Interviewer: How does a small protein grip a site where a strand's backbone, greasy side chains and charges of both signs lie side by side? Our target is the NadR/Ttd14 AAA domain-containing protein from Agricanvirus.

Target sequence: MSEITVKVVGPIQAGKTAIASLLDNALRANGITAKIQSDSALSYLREAKNHVPTNVSVTIIDGTTDGVREFGNSDDVIPIRGRIMGIEVQPVKYTPAEATVVALADANAFAVYRREWLNNASMAVWVGDFHVESDAIDCANTLAEKYGTIADFLYKAGL

Starting minibinder: MVRILKSEYGDIPFPDSDDWELLSVKVKPRTNPYNGRDVLLTYFKFLTPEGEIVKSRIQMDLN

In silico complex, binder last:
């Protein structure tokens, strides 16, 4: 039995919860009960449809693409605090509980990190998760150009 | 600026937004399979001034 996952993504205050609320409501109106995974209380989520921002723009992608571009917090939300050493792409096993770097064969996503040297430590600050490898590579190359640094694809070394 | 999170695995400097409230933190020791380095995976949950929950993470090398 196949499952369909719908994920609403976008910047903070874009109206993500309101759109998710509308989709949940529409599914229920058509006899489909969705499993809801949200950090917000379910009652708050279901009321959010009443507060859709007037200027929200939504893109719906229909097809067999396996990847849904996922941007969590960008580097614009978590400010740069250290010296930028590079941008990294790492294959991860993404679950609701964690995103752990794994062997490429075991990965279900690709994470992009901004590598910083901060307070005598090397720290990979998360930028986002991508289901499609080429999307993660494009993101990493764009950020590397933006910061005048390199994109590192260590998981590809010796393959 | 730079804030220091005290953990059972050591001190973790963490980048944050000045306006955000830290609600929770979870620290998990792991090993990167591609270079063998030990890392601390640190997951953050923040509350924005607008009332939204924002999640983020870092990996700090232990070497």
């Amino acid at each position: 039995m196949s499952e369909i996952t719908v994920k609403v993504v976008g910047p903070i205050q874009a109206g993500k919860t309101a759109i998710a609320s509308l989709l949940d409501n529409a599914l229920r109106a058509n006899g489909i009960t969705a499993k809801i995974q949200s950090d917000s209380a379910l009652s708050y989520l279901r009321e959010a449809k009443n507060h859709v921002p007037t200027n929200v723009s939504v893109t719906i992608i229909d097809g067999t693409t396996d990847g849904v571009r996922e941007f969590g917090n960008s580097d614009d939300v978590i400010p740069i605090r250290g010296r930028i050493m590079g941008i990294e792409v790492q294959p991860v096993k993404y679950t609701p509980a964690e995103a752990t770097v794994v062997a490429l064969a075991d990965a279900n996503a690709f994470a992009v990190y901004r590598r910083e040297w901060l307070n005598n430590a090397s720290m990979a600050v998360w930028v986002g998760d991508f289901h499609v490898e080429s999307d993660a590579i494009d993101c990493a190359n764009t950020l590397a150009e933006k910061y005048g640094t390199i994109a590192d694809f260590l998981y590809k070394a010796g393959l | 600026m730079v804030r220091i999170l005290k953990s059972e695995y050591g001190d973790i400097p963490f980048p944050d937004s000045d306006d955000w409230e830290l609600l929770s933190v979870k620290v998990k020791p792991r090993t990167n399979p591609y270079n063998g380095r030990d890392v601390l995976l640190t997951y953050f949950k923040f509350l924005t001034p607008e009332g939204e929950i924002v999640k983020s993470r870092i990996q700090m090398d232990l070497n």

Designer: It has to match each kind of chemistry. All structures and outcomes here are computed predictions, not measurements. Each trial alters the parent sequence, the best binder so far.

Interviewer: Take D16T/L41F. Binder Asp16 forms a salt bridge and a backbone hydrogen bond with target Arg81, while Leu41 grazes target Ala99 and Thr100.

Designer: The pair is predicted to boost binding and carries forward. Thr16 keeps only the hydrogen bond, Phe41 rests on target Thr100 and Val101, and binder Arg57 gains packing against target Tyr113. Added packing may outweigh the lost charge.

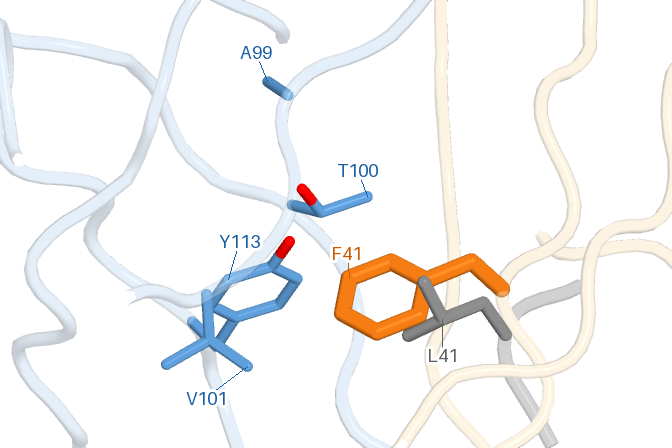
L41F beside Thr100 and Val101, with the old side chain gray, the new orange and target residues blue. Each close-up shows one of several predicted models, with close polar atoms joined by dashes; the text counts only contacts that most of the models share.

Interviewer: And R57M? This strand arginine contacts target Tyr113, pairs backbones with Trp126 and forms a salt bridge with Asp129.

Designer: It comes out far behind in the prediction, with no reliable pose. Methionine probably cannot replace those polar side-chain bonds.

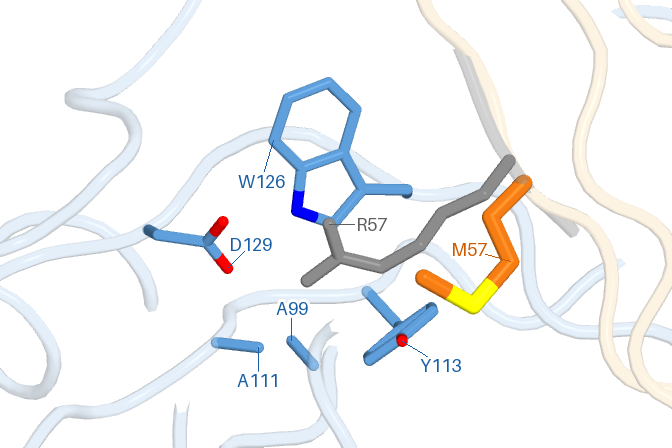
R57M near target Tyr113, Trp126 and Asp129.

Interviewer: Next door, Ile58 lies against target Met123 and Val125. What about I58T?

Designer: It is predicted to be helpful and is kept. Threonine, smaller but also suited to strands, touches the same partners. Binder Glu52 loses its bonds to target Gln13 and Lys16, so the contacts leave the gain unexplained.

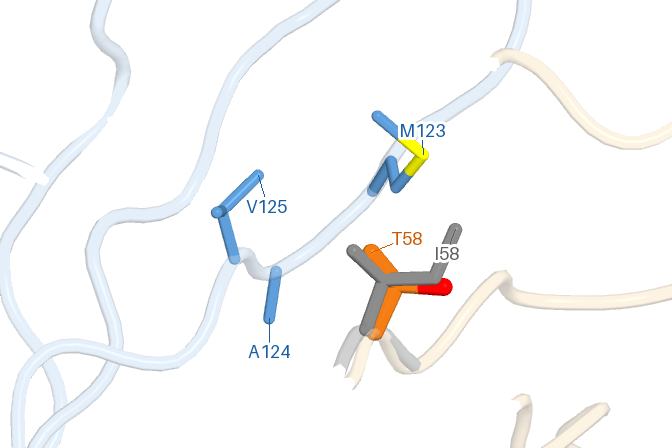
I58T beside target Met123 and Val125.

Interviewer: F14Y adds a hydroxyl to a loop residue that brushes target Arg81. What happens?

Designer: Predicted binding is greatly diminished, and the complex becomes uncertain. Perhaps the hydroxyl disturbs the binder's own packing.

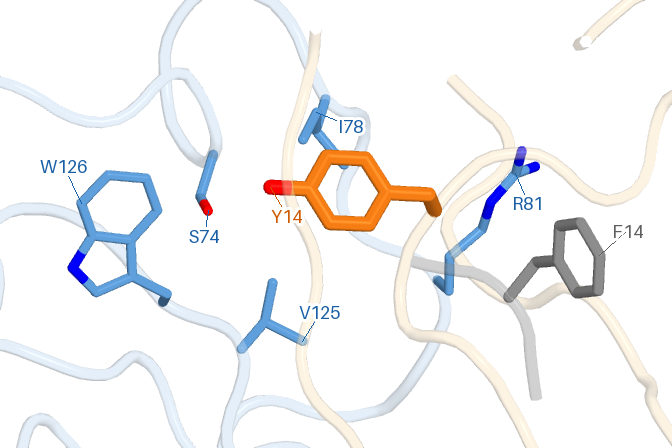
F14Y laid onto the parent's pose, near target Ile78 and Arg81.

Interviewer: Consider Y43F/M60A. Tyr43 touches target Glu98 and hydrogen-bonds to Ala99's backbone; Met60 sits on target Ala121.

Designer: Together they are predicted to be very harmful. No dependable pose emerges, and the missing hydroxyl cannot be separated from the shortened side chain as a cause.

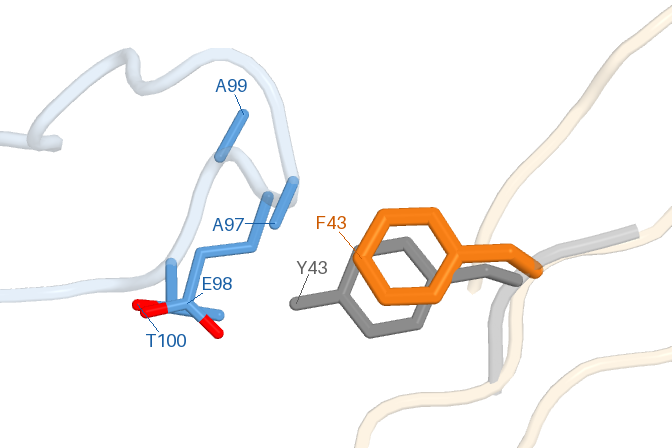
Y43F beside target Glu98 and Ala99.

Interviewer: What of R30K/R57P/M60I? The arginines pair with target Glu98 and Asp129 respectively, and Met60 meets target Ala121.

Designer: This falls far behind in the prediction. Both salt bridges vanish, Lys30 touches target Thr100, and Ile60 makes only glancing contact. Pro57 retains a backbone bond to target Trp126, but proline lacks an amide hydrogen and probably suits this strand poorly.

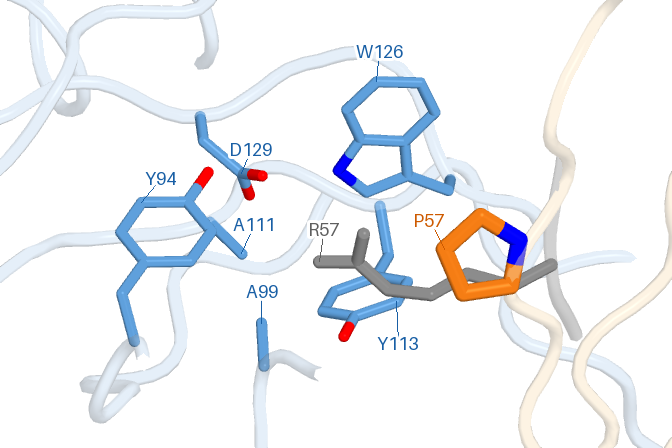
R57P near target Tyr113, Trp126 and Asp129.

Interviewer: F14Y/K28E combines the substitution near target Arg81 with a charge reversal at Lys28, which pairs with target Glu98.

Designer: It is predicted to diminish binding sharply, leaving no trustworthy pose. Glu28 might repel target Glu98, though F14Y alone does similar damage.

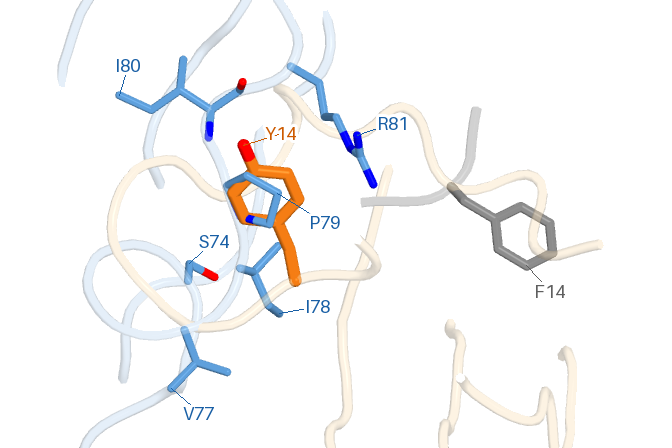
F14Y overlaid on the parent's pose, near target Ile78, Pro79 and Arg81.

Interviewer: In M1G/V39F, neither original residue steadily touches the target.

Designer: The variant comes out ahead in the prediction and becomes the parent sequence. Gly1 skims target Arg81, and Phe39 has no steady partner. The benefit may be indirect, as binder Pro15 and Phe41 gain packing on target Arg81 and Ala99 respectively.

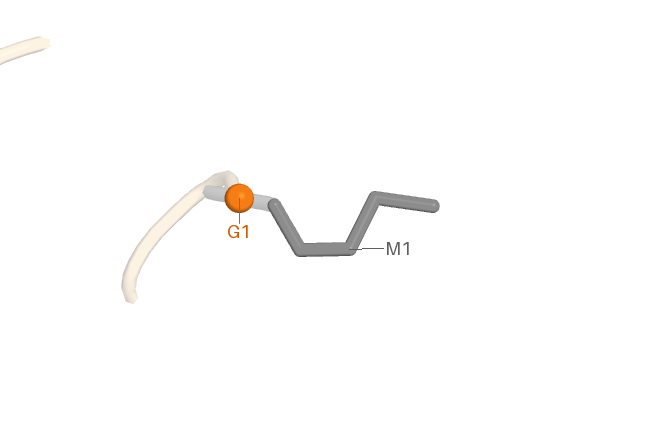
M1G, with the old binder laid onto the new pose and no target residue close enough to draw.

Interviewer: How about G1Q/F41L/Y43M? Gly1 skims target Arg81, Phe41 meets target Ala99, and Tyr43 contacts target Glu98 and Ala99.

Designer: These are predicted to boost binding, and all three stay. Gln1 has no steady contact, while Leu41 and Met43 lie against target Glu98. Binder Asn32 and Phe39 now reach target Val101, and Pro33 reaches target Val102. Slimmer side chains may let this region settle closer; in this combination, neither aromatic ring is required.

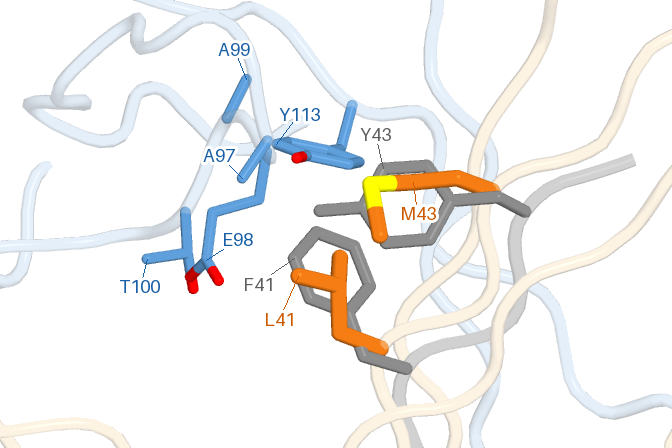
Y43M and F41L beside target Glu98, Ala99 and Thr100.

Interviewer: And N35Y/R57I? Loop residue Asn35 touches target Leu154; Arg57 engages target Ala99, Tyr113, Trp126 and Asp129.

Designer: The prediction puts it far behind, without a credible pose. Losing arginine probably suffices, given R57M, so Tyr35's effect is unknown.

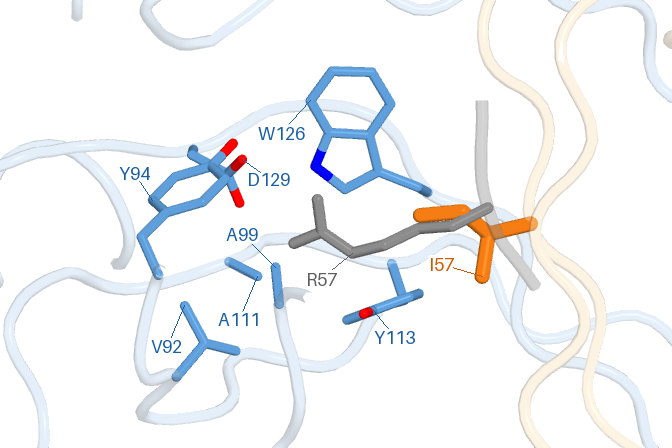
R57I laid onto the parent's pose, near target Tyr113, Trp126 and Asp129.

Interviewer: Take P33M/Y34W/K55E. Pro33 covers target Val101 and Val102, and Lys55 touches target Val68. Tyr34 nestles among target Pro91, Leu154 and Tyr155, hydrogen-bonding to the backbones of Val102 and Leu104.

Designer: The set is predicted to be harmful. Met33 shifts to target Val102 and Ala103, Glu55's backbone bonds to target Asn73, and Trp34 loses the bond to target Leu104. Packing on target Val101 also disappears, suggesting a poorer loop fit.

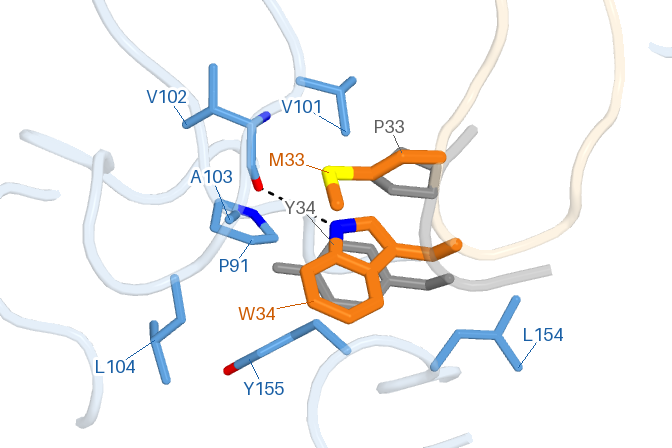
Y34W and P33M among target Pro91, Val102, Leu104 and Tyr155.

Interviewer: What about S17F/F39K/L41H? Ser17 grazes target Pro79 and Arg81, while Phe39 and Leu41 rest on target Val101 and Glu98 respectively.

Designer: Predicted binding diminishes. Phe17 gains packing on target Pro79, but Lys39 and His41 hardly reach the target, and binder Tyr34 loses target Val101 and Leu154. Polar replacements may support this patch less well.

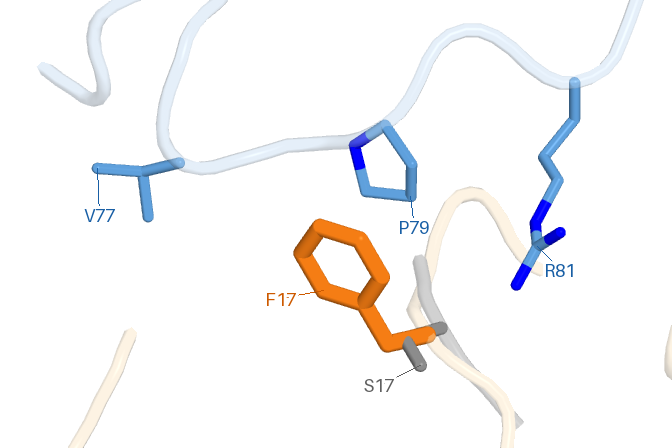
S17F near target Pro79 and Arg81, with the old binder laid onto the new pose.

Interviewer: L41G/T58W changes Leu41, against target Glu98, and Thr58, against target Met123 and Val125.

Designer: It is predicted to be very harmful. Trp58 keeps both partners and adds target Ile78, but Gly41 loses contact, and binder Asn32, Phe39 and Met43 lose packing. Glycine may loosen its strand, although tryptophan's bulk could also contribute.

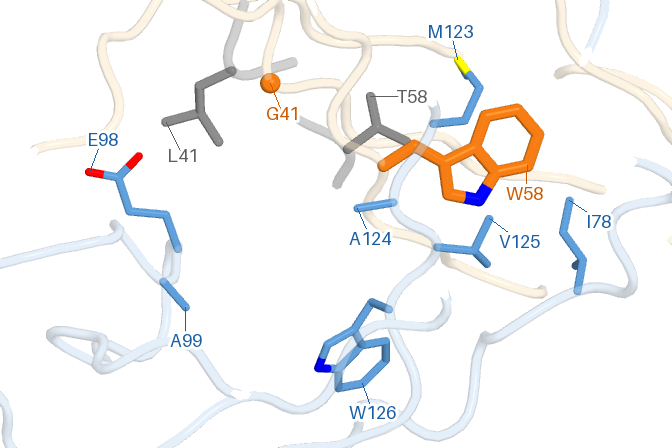
T58W and L41G with target Ile78, Glu98, Met123 and Val125.

Interviewer: And S17K/M60V? Ser17 lies lightly by target Pro79 and Arg81, and Met60 on target Ala121.

Designer: That comes out behind in the prediction. Lys17 meets target Val77, and Val60 trades target Ala121 for Met123. Methionine's reach may matter, but no trial isolates it.

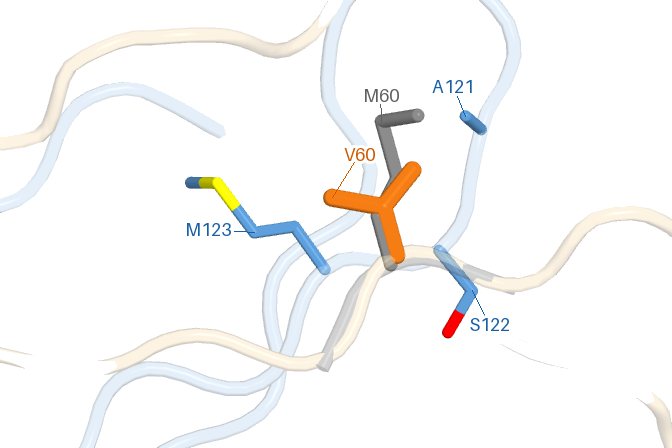
M60V near target Ala121 and Met123, with the old binder laid onto the new pose.

Interviewer: In I4D/T16W/K55V, Ile4 brushes target Asn119, Thr16 bonds to target Arg81, and Lys55 touches target Val68.

Designer: The combination is predicted to diminish binding. Val55's backbone bonds to target Asn73, but Asp4 and Trp16 lack steady partners. The lost bond to target Arg81 is one plausible cost.

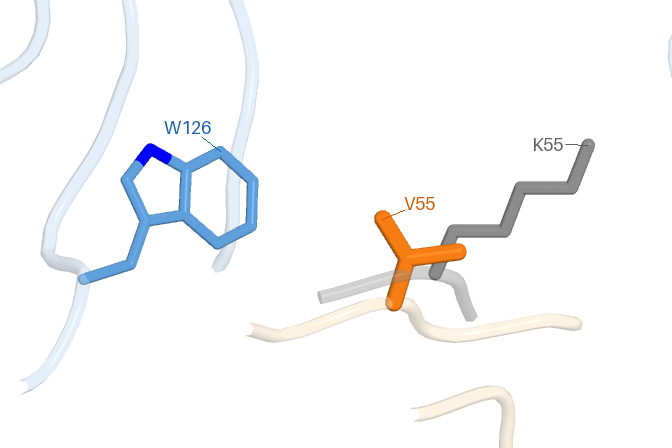
K55V near target Trp126, with the old binder laid onto the new pose.

Interviewer: What of K55Y/Q59T? Lys55 meets target Val68; Gln59 hydrogen-bonds to target Gln90 and Tyr113 and pairs backbones with Ala124.

Designer: It is predicted to be harmful. Tyr55's backbone bonds to target Asn73. Thr59 keeps the strand pairing but loses both side-chain hydrogen bonds, probably because it is too short.

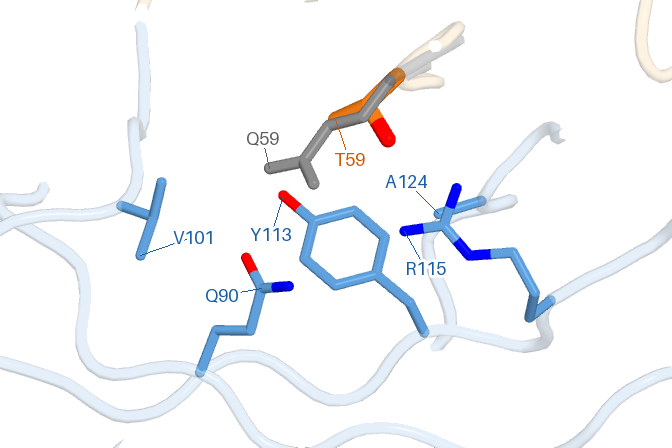
Q59T beside target Gln90, Tyr113 and Ala124.

Interviewer: Which design ranks highest overall?

Designer: The one carrying M1Q/D16T/V39F/Y43M/I58T, with Leu41 restored. It comes out far ahead of the start in the prediction, with a confidently modelled interface.

Its sequence: QVRILKSEYGDIPFPTSDDWELLSVKVKPRTNPYNGRDFLLTMFKFLTPEGEIVKSRTQMDLN

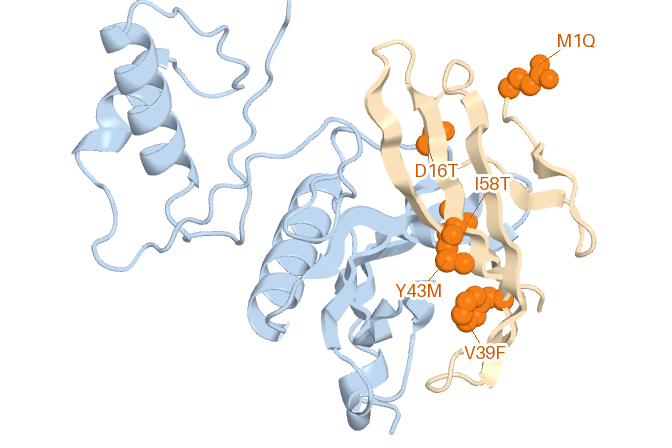
The final complex, target pale blue and binder pale orange, with side chains that differ from the start as orange spheres.

Interviewer: So what does this target want from a binder?

Designer: The predictions favor a binder strand pairing with target Ser122, Ala124 and Trp126. Along it, they favor arginine at 57, small threonine at 58, glutamine at 59 and probably methionine at 60, with Asp61 facing target Arg115.

They also favor binder Pro33 and Tyr34 in the hydrophobic patch around target Val101 and Leu154, supported by nonpolar residues at 39, 41 and 43. Binder Lys28 and Arg30 complement target Glu98, while Thr16 and Asp18 hold target Arg81.

The clearest things to avoid are replacing Arg57 and putting tyrosine at 14. Glycine or histidine at 41 and tryptophan at 34 also look unfavorable, though only combined substitutions support that.